# Reshaping a minibinder against a transferrin-binding protein B barrel

A lysine rises from a sheet of mostly small or polar side chains, a short way from a proline-rich loop. This is the site on the target, the transferrin-binding protein B C-lobe/N-lobe beta barrel domain-containing protein of Yoonia sediminilitoris.

Target sequence: MVVPTMRKTQFHMTDILPATLLCLSLLSLSGCGSGGSDEQLTVGNITDQYLSLAEKIDSSALAPASDIPTTGSANYSGYVNTFVDTQSFGDGLIVGDLSLRIGFSGDGEVEGKVDDFVFIDLQDNSNNLPPRSDPVLSLDGRLNISGGSITRATRTNPTQFQANLAGGITLPPSISGADSDATAQVAGKMNGDFVEGGVRGSIVATSAVPGLPGVPLDGSFGAERD

Starting binder, 87 residues: MEDLGFDISDFTEEEKEVLKEIFEKSKDKLIKLKELFEEGSSESSNEFVKLINEIADEMLKDQPNLSSKEYSKKYSFVIKVLEKLFR

Predicted structure:
């Protein structure tokens, strides 16, 4: 199978925001588990929360195989950033808060969740975020990460991990095109690498709202060791 | 594909090659996807997205040792092709 150029399907947080990390504000946004209709969040709040971590993780070197444990476990905290290409509403991002636990014994274990989602409307400008003052939309939902394993390094590949991702995100009509709020069912894969101080990789998933076509959700994640 | 009721006239040659392989490996699952899509319930949507991922897993099952990045790109393309069938 041959994979064509996938510019829109492999977005990293830093690909969209290379120069916007300067205004870090440590707001208590991660503690806001309410979700729903808090329209006071802005693009700037989200980038201040995650962009510095994303740049740190993206610039980190791959961990050598000898640095990756063979026993015990570790927790990681970070983000998921996925691109949504809707035919009805243009391009957008869904950003979520990532928590992972990776167990290192045997074939490994990968478990976790993504929640505290927001939607950022890219307004047909998929290469640039909207202004920092623009509002974002909080979304209710949770994705569970499970069924994962670690593949230890070979001559051709570094140590890697993968996991399954599944759950639901409740979307308003403005995003889904449905007549009312509807839960999009989500299923997909997480594939990751170990780096110094953290993990990073890709998310590939699809979503469906009842009665509407499925929409790919592709993106990236990054997380630092707690 | 046409005998299953899918219109593939706007697919690229690469997309058609992937569809041919999906048809060979997962014809029964394609039929089930169509049934789930037509049902249009919350439960059928959950089964639909899971089944799409099962088909993509089957497509990549025999691939050589892929890096995480290569795997994700191929997986994404399969999913895009499947979802294009139902747009």
């Amino acid at each position: 199978m041959v994979v064509p150029t996938m510019r829109k399907t492999q977005f990293h947080m830093t690909d969209i925001l290379p120069a916007t990390l300067l205004c870090l504000s440590l707001l208590s946004l991660s503690g806001c588990g309410s979700g729903g209709s808090d329209e006071q969040l802005t693009v700037g709040n989200i980038t201040d929360q995650y962009l510095s971590l994303a740049e740190k993780i993206d610039s980190s070197a791959l961990a050598p195989a000898s640095d990756i444990p063979t026993t015990g476990s570790a927790n990681y905290s970070g983000y998921v950033n996925t691109f949504v290409d809707t035919q009805s509403f243009g391009d957008g991002l869904i950003v979520g808060d990532l928590s992972l636990r990776i167990g290192f014994s045997g074939d490994g274990e990968v478990e976790g969740k993504v929640d505290d989602f927001v939607f950022i409307d890219l307004q047909d400008n998929s290469n640039n975020l909207p202004p920092r003052s623009d509002p974002v939309l909080s979304l209710d939902g949770r994705l569970n990460i499970s069924g994962g394993s670690i593949t230890r390094a070979t001559r051709t590949n570094p140590t890697q991990f993968q996991a399954n991702l599944a759950g639901g995100i409740t979307l308003p009509p403005s995003i889904s095109g449905a007549d009312s709020d509807a839960t999009a069912q989500v299923a997909g894969k997480m594939n990751g690498d170990f780096v110094e101080g953290g993990v990073r990789g890709s998310i590939v998933a699809t979503s469906a709202v009842p009665g509407l076509p499925g929409v790919p959700l592709d993106g990236s994640f990054g997380a630092e060791r707690d | 594909m046409e005998d299953l009721g899918f219109d593939i006239s706007d697919f690229t040659e690469e997309e058609k090659e992937v569809l041919k392989e999906i048809f060979e490996k997962s014809k029964d699952k394609l039929i089930k996807l169509k049934e789930l899509f037509e049902e249009g319930s919350s439960e059928s949507s959950n089964e639909f997205v899971k089944l799409i991922n099962e088909i993509a897993d089957e497509m990549l099952k025999d691939q050589p040792n892929l890096s995480s990045k290569e795997y994700s790109k191929k997986y994404s393309f399969v999913i895009k092709v499947l979802e294009k069938l139902f747009r």

Every structure and binding effect described here is computed, not measured. Each mutant makes one replacement in the incumbent, the best binder design so far.

## The strands and the helices facing them

What does S to K at position 68 do to affinity?

Result: Predicted affinity falls sharply. On binder helix 4, serine hydrogen-bonds to target Q160 and the G192 backbone while resting against N191. Lysine touches Q160 and bonds to Q162 instead. The long side chain probably cannot reproduce the close polar fit of the short one.

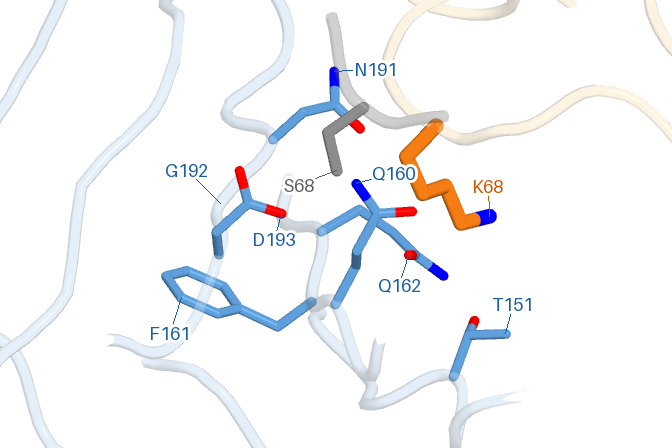
S to K at position 68, with the old side chain gray, the new one orange, and target residues including Q160, Q162, N191 and G192 blue. Here and below, any dashes link polar atoms that lie close in one sampled model; the text follows the consensus of the predictions, so the two can differ.

Would M to S at position 59 make the binder better or worse?

Result: Worse, by prediction. Neither residue at this helix 3 position keeps contact with the target, so the interface offers no explanation. Methionine may help hold the binder's own helices together.

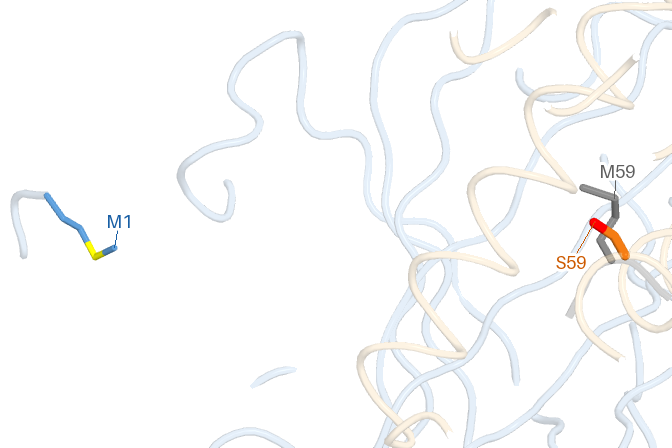
M to S at position 59, with target M1.

Is the mutant with S to E at position 45 likely to gain or lose affinity?

Result: It is expected to lose a great deal. Serine, on helix 3, lies against target Q185 and A208. Glutamate leaves Q185 and meets A208, V209 and P210, nonpolar neighbours that presumably offer its charge little compensation.

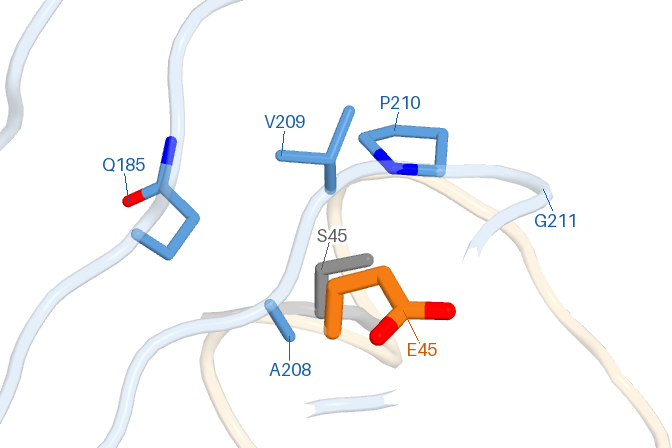
S to E at position 45, with target Q185, A208, V209 and P210.

Does V to N at position 78 compromise recognition of the target?

Result: Yes, modelled recognition suffers. Neither side chain on helix 4 engages the target steadily, and the mutant loses ground despite a new backbone hydrogen bond between binder G40 and target G211. A polar amide may disturb packing within the binder.

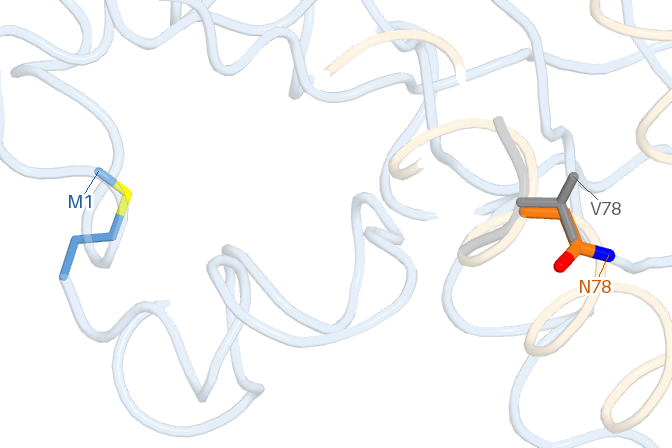
V to N at position 78, with target M1.

## The proline-rich loop and the target's N-terminus

How does E to Y at position 83 change binding?

Result: It severely erodes predicted binding. Glutamate, on helix 4, hydrogen-bonds to target T206 and the V215 backbone and lies along G214, V215 and P216. Tyrosine stays against that stretch and bonds to the G214 backbone, but loses T206. The bond from binder G40 to target G211 appears here too. The rigid ring may be too large to settle between strand and loop.

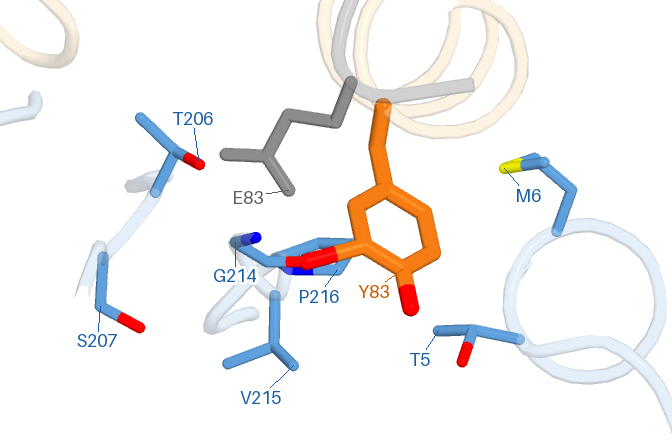
E to Y at position 83, with target T206, G214, V215 and P216.

Is K to L at position 74 better, worse or the same as the incumbent?

Result: Worse, as computed. Lysine on helix 4 only grazes target M1 and V2. Leucine settles against M1, and binder E83 gains packing against target T206. These added contacts do not explain the decline.

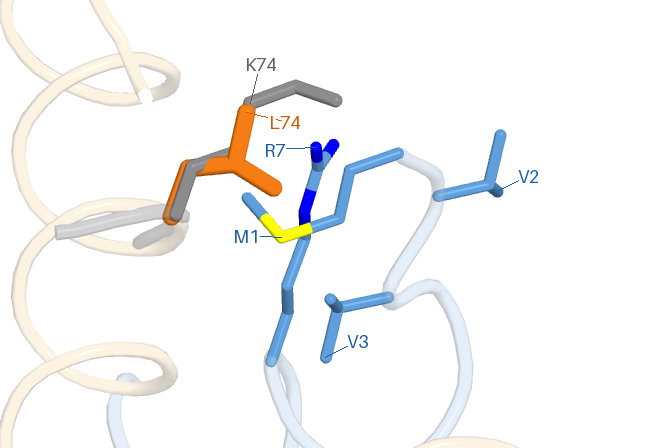
K to L at position 74, with target M1 and V2.

What effect does F to V at position 37 have on affinity?

Result: No discernible effect is predicted. Phenylalanine reaches from helix 2 to target L212 and P213, whereas the shorter valine makes no lasting contact. This hydrophobic contact with the loop appears dispensable, though the incumbent keeps F37.

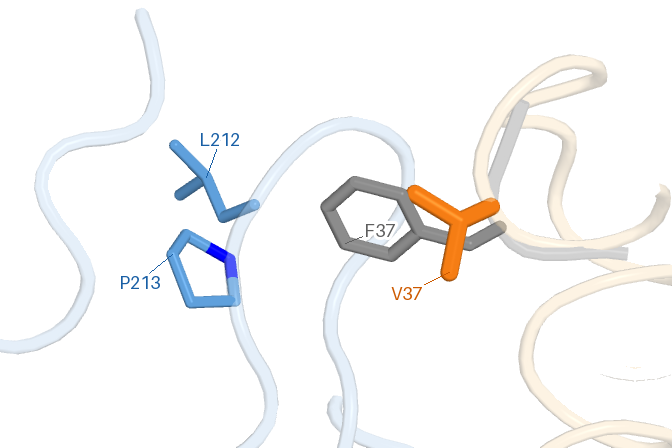
F to V at position 37, with target L212 and P213.

Would E to L at position 83 make binding worse or better?

Result: Better in the prediction, and this mutant becomes the incumbent. Leucine gives up glutamate's hydrogen bonds but nestles against all of target T206, G214, V215 and P216. That largely nonpolar patch seems to suit a medium-sized hydrophobic side chain that, unlike tyrosine, keeps T206 in reach.

Elsewhere, binder S45 parts from target A208, and binder I52 from target T206. Binder G40 again bonds to target G211, but that bond also forms in losing mutants and is unlikely to explain the gain alone.

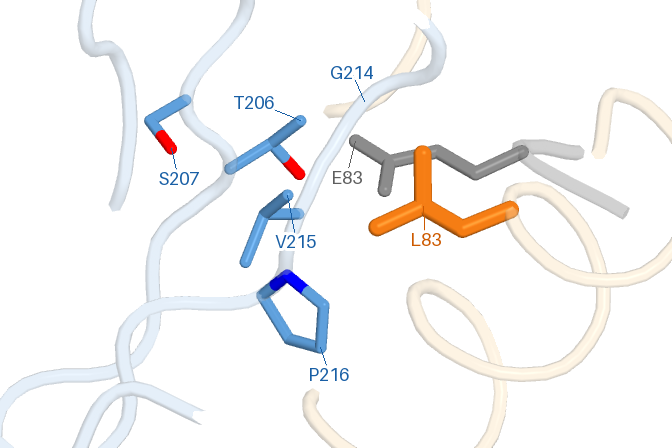
E to L at position 83, with target T206, G214, V215 and P216.

With L83 in place, is S to E at position 42 likely to raise or lower affinity?

Result: Neither; affinity is expected to hold. Serine on helix 3 just brushes target Q185 and P210. Glutamate hydrogen-bonds to Q185 and leans on P210, perhaps earning only enough to repay the cost of shedding water. The replacement is not kept.

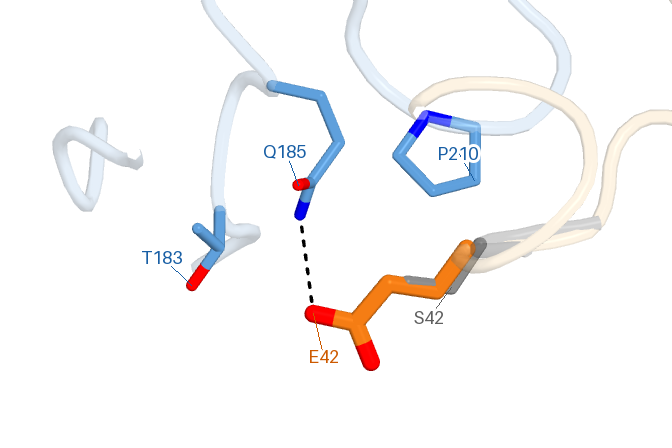
S to E at position 42, with target Q185 and P210.

Does K to E at position 73 compromise recognition?

Result: No, predicted recognition is unaffected. In the incumbent, this helix 4 lysine rests on target T14. Glutamate makes only glancing contact with target T9, and binder S76 loses its packing against target V204. Tolerance of the reversed charge suggests that the lysine has no important electrostatic role.

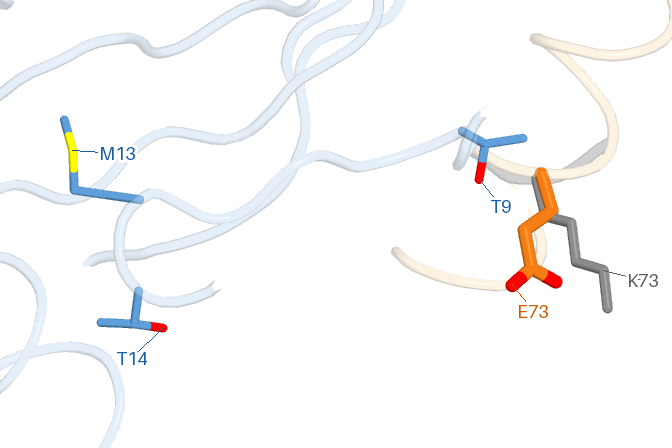
K to E at position 73, with target T9 and T14.

How does K to D at position 73 alter binding?

Result: It leaves computed binding about as it is, and K73 stays. Aspartate trades target T14 for faint contact with T5 and Q10. Binder E14, E21 and K74 pick up contacts with target P4, M1 and the V3 backbone, respectively. Extra contacts with the target's N-terminus appear to be worth little.

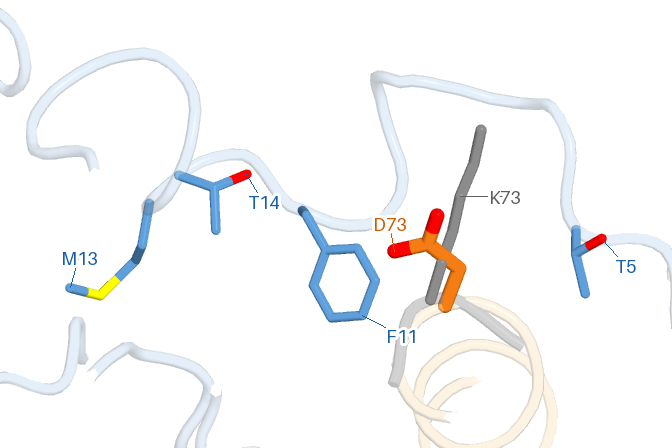
K to D at position 73, with target T5 and T14.

## The middle of the sheet and its border

Is V to I at position 49 better, worse or the same as the incumbent?

Result: Far worse, by prediction. Valine on helix 3 spans two target strands, touching Q185, V186 and A187 on one and T206, S207 and A208 on the other. Isoleucine loses Q185 and V186. The fit is apparently so close that one more carbon shifts the side chain partly off its seat.

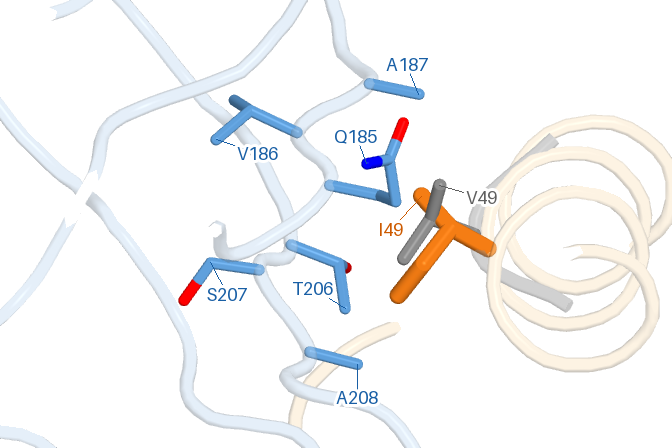
V to I at position 49, with target Q185 through A187 and T206 through A208.

What does N to D at position 53 do to affinity?

Result: Predicted affinity increases, and D53 joins L83 in the incumbent. Asparagine on helix 3 touches target A187 and hydrogen-bonds to its backbone. Aspartate instead forms a salt bridge with the sheet's lysine, K189, which binder D57 engages in the starting design. A second acid beside that positive charge plausibly outweighs the hydrogen bonds lost, including those from binder S68 to target Q160 and binder S72 to target S202.

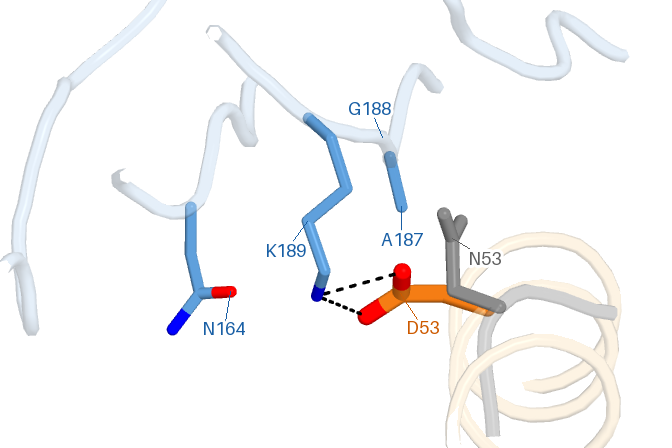
N to D at position 53, with target A187 and K189.

Would S to Y at position 45 make the binder better or worse?

Result: Neither, as modelled, so serine remains. By now it touches only target P210. Tyrosine covers A208, V209 and P210 and hydrogen-bonds to the L212 backbone. However, binder G40 loses its bond to target G211, and binder V49 loses target S207 and A208, so gains and losses may cancel. Since a large ring is tolerated, glutamate's earlier setback here may reflect charge more than size, although the incumbent has since changed.

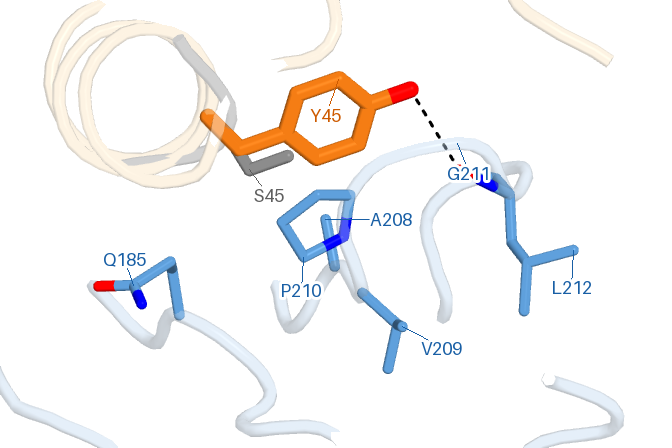
S to Y at position 45, with target A208, V209, P210 and L212.

Is the mutant with D to W at position 53 likely to gain or lose affinity?

Result: A large loss is expected. Tryptophan lies against target N164 and K189 but cannot form the salt bridge, and binder Y71 comes away from target Q162. Pairing with the lysine's charge seems to matter more than covering it, and the bulky ring may also crowd the interface.

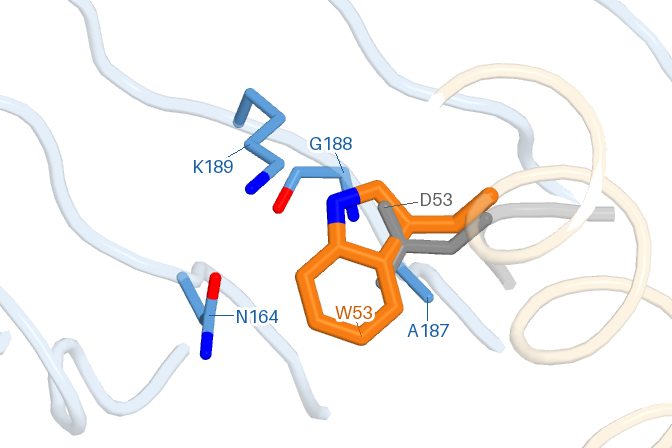
D to W at position 53, with target N164 and K189.

## The flanks of helix 4

Does K to R at position 84 compromise recognition?

Result: No, computed recognition is essentially unchanged. Lysine touches target V2, while arginine keeps the charge but finds no steady partner. This again suggests that the target's N-terminus contributes little. The incumbent retains lysine.

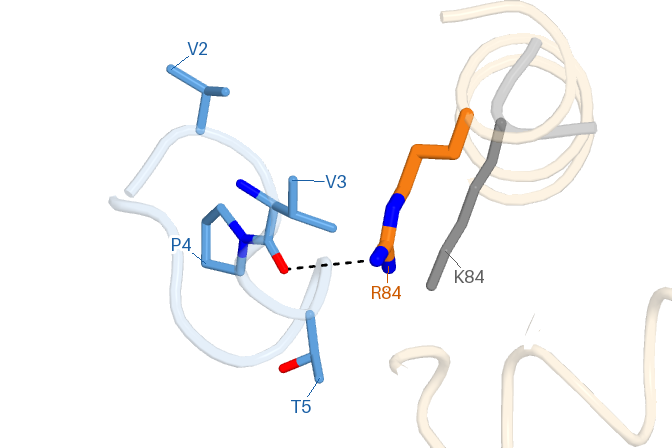
K to R at position 84, with target V2 through T5.

How does Y to R at position 71 change binding?

Result: Predicted binding stays about level, and the replacement is not carried forward. Tyrosine rests against target Q162, whereas arginine merely skims Q162 and N191. Binder S68 and S72 regain hydrogen bonds to target Q160 and S202, respectively, which may offset the lost packing.

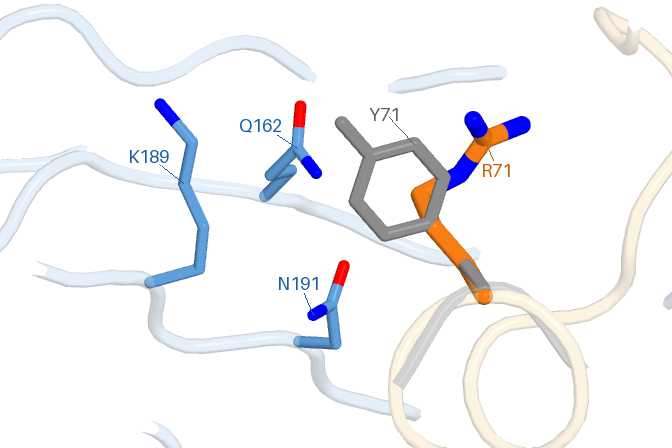
Y to R at position 71, with target Q162, K189 and N191.

## The interface as a whole

The best design carries E to L at position 83 and N to D at position 53. It is predicted to be far better than the start, and its interface is modelled with confidence.

Final sequence: MEDLGFDISDFTEEEKEVLKEIFEKSKDKLIKLKELFEEGSSESSNEFVKLIDEIADEMLKDQPNLSSKEYSKKYSFVIKVLLKLFR

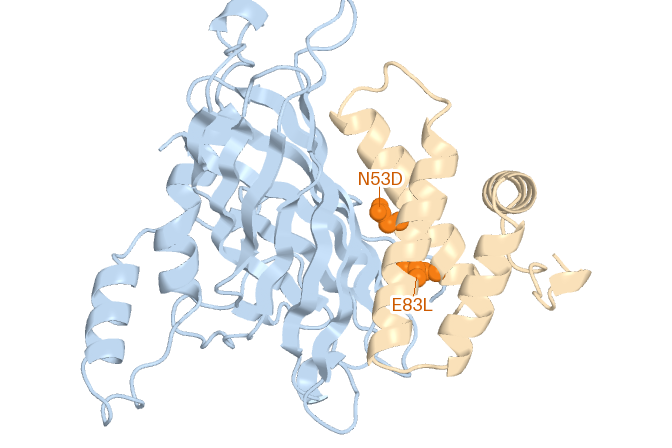
The whole final complex, with the target pale blue, the binder pale orange and the side chains that differ from the start as orange spheres.

What does this target want from a binder? The predictions favor two helices laid closely over its sheet. On helix 3, they favor valine at position 49 across the strands, and aspartate at 53 joining D57 at target K189. On helix 4, they favor leucine at 83 against target T206 and G214 through P216, and a small hydrogen-bonding serine at 68 near target N191 and G192. Binder Y75 and I79 also cover target V204, and K80 pairs with target D218, though no mutant tests these.

The predictions argue against lysine at 68, isoleucine at 49, tryptophan at 53, tyrosine at 83 and glutamate at 45. They also favor keeping binder M59, K74 and V78, despite little or no contact with the target. Positions 37, 42, 71, 73 and 84 tolerate the replacements tried, and added contacts with the target's N-terminus bring no predicted reward.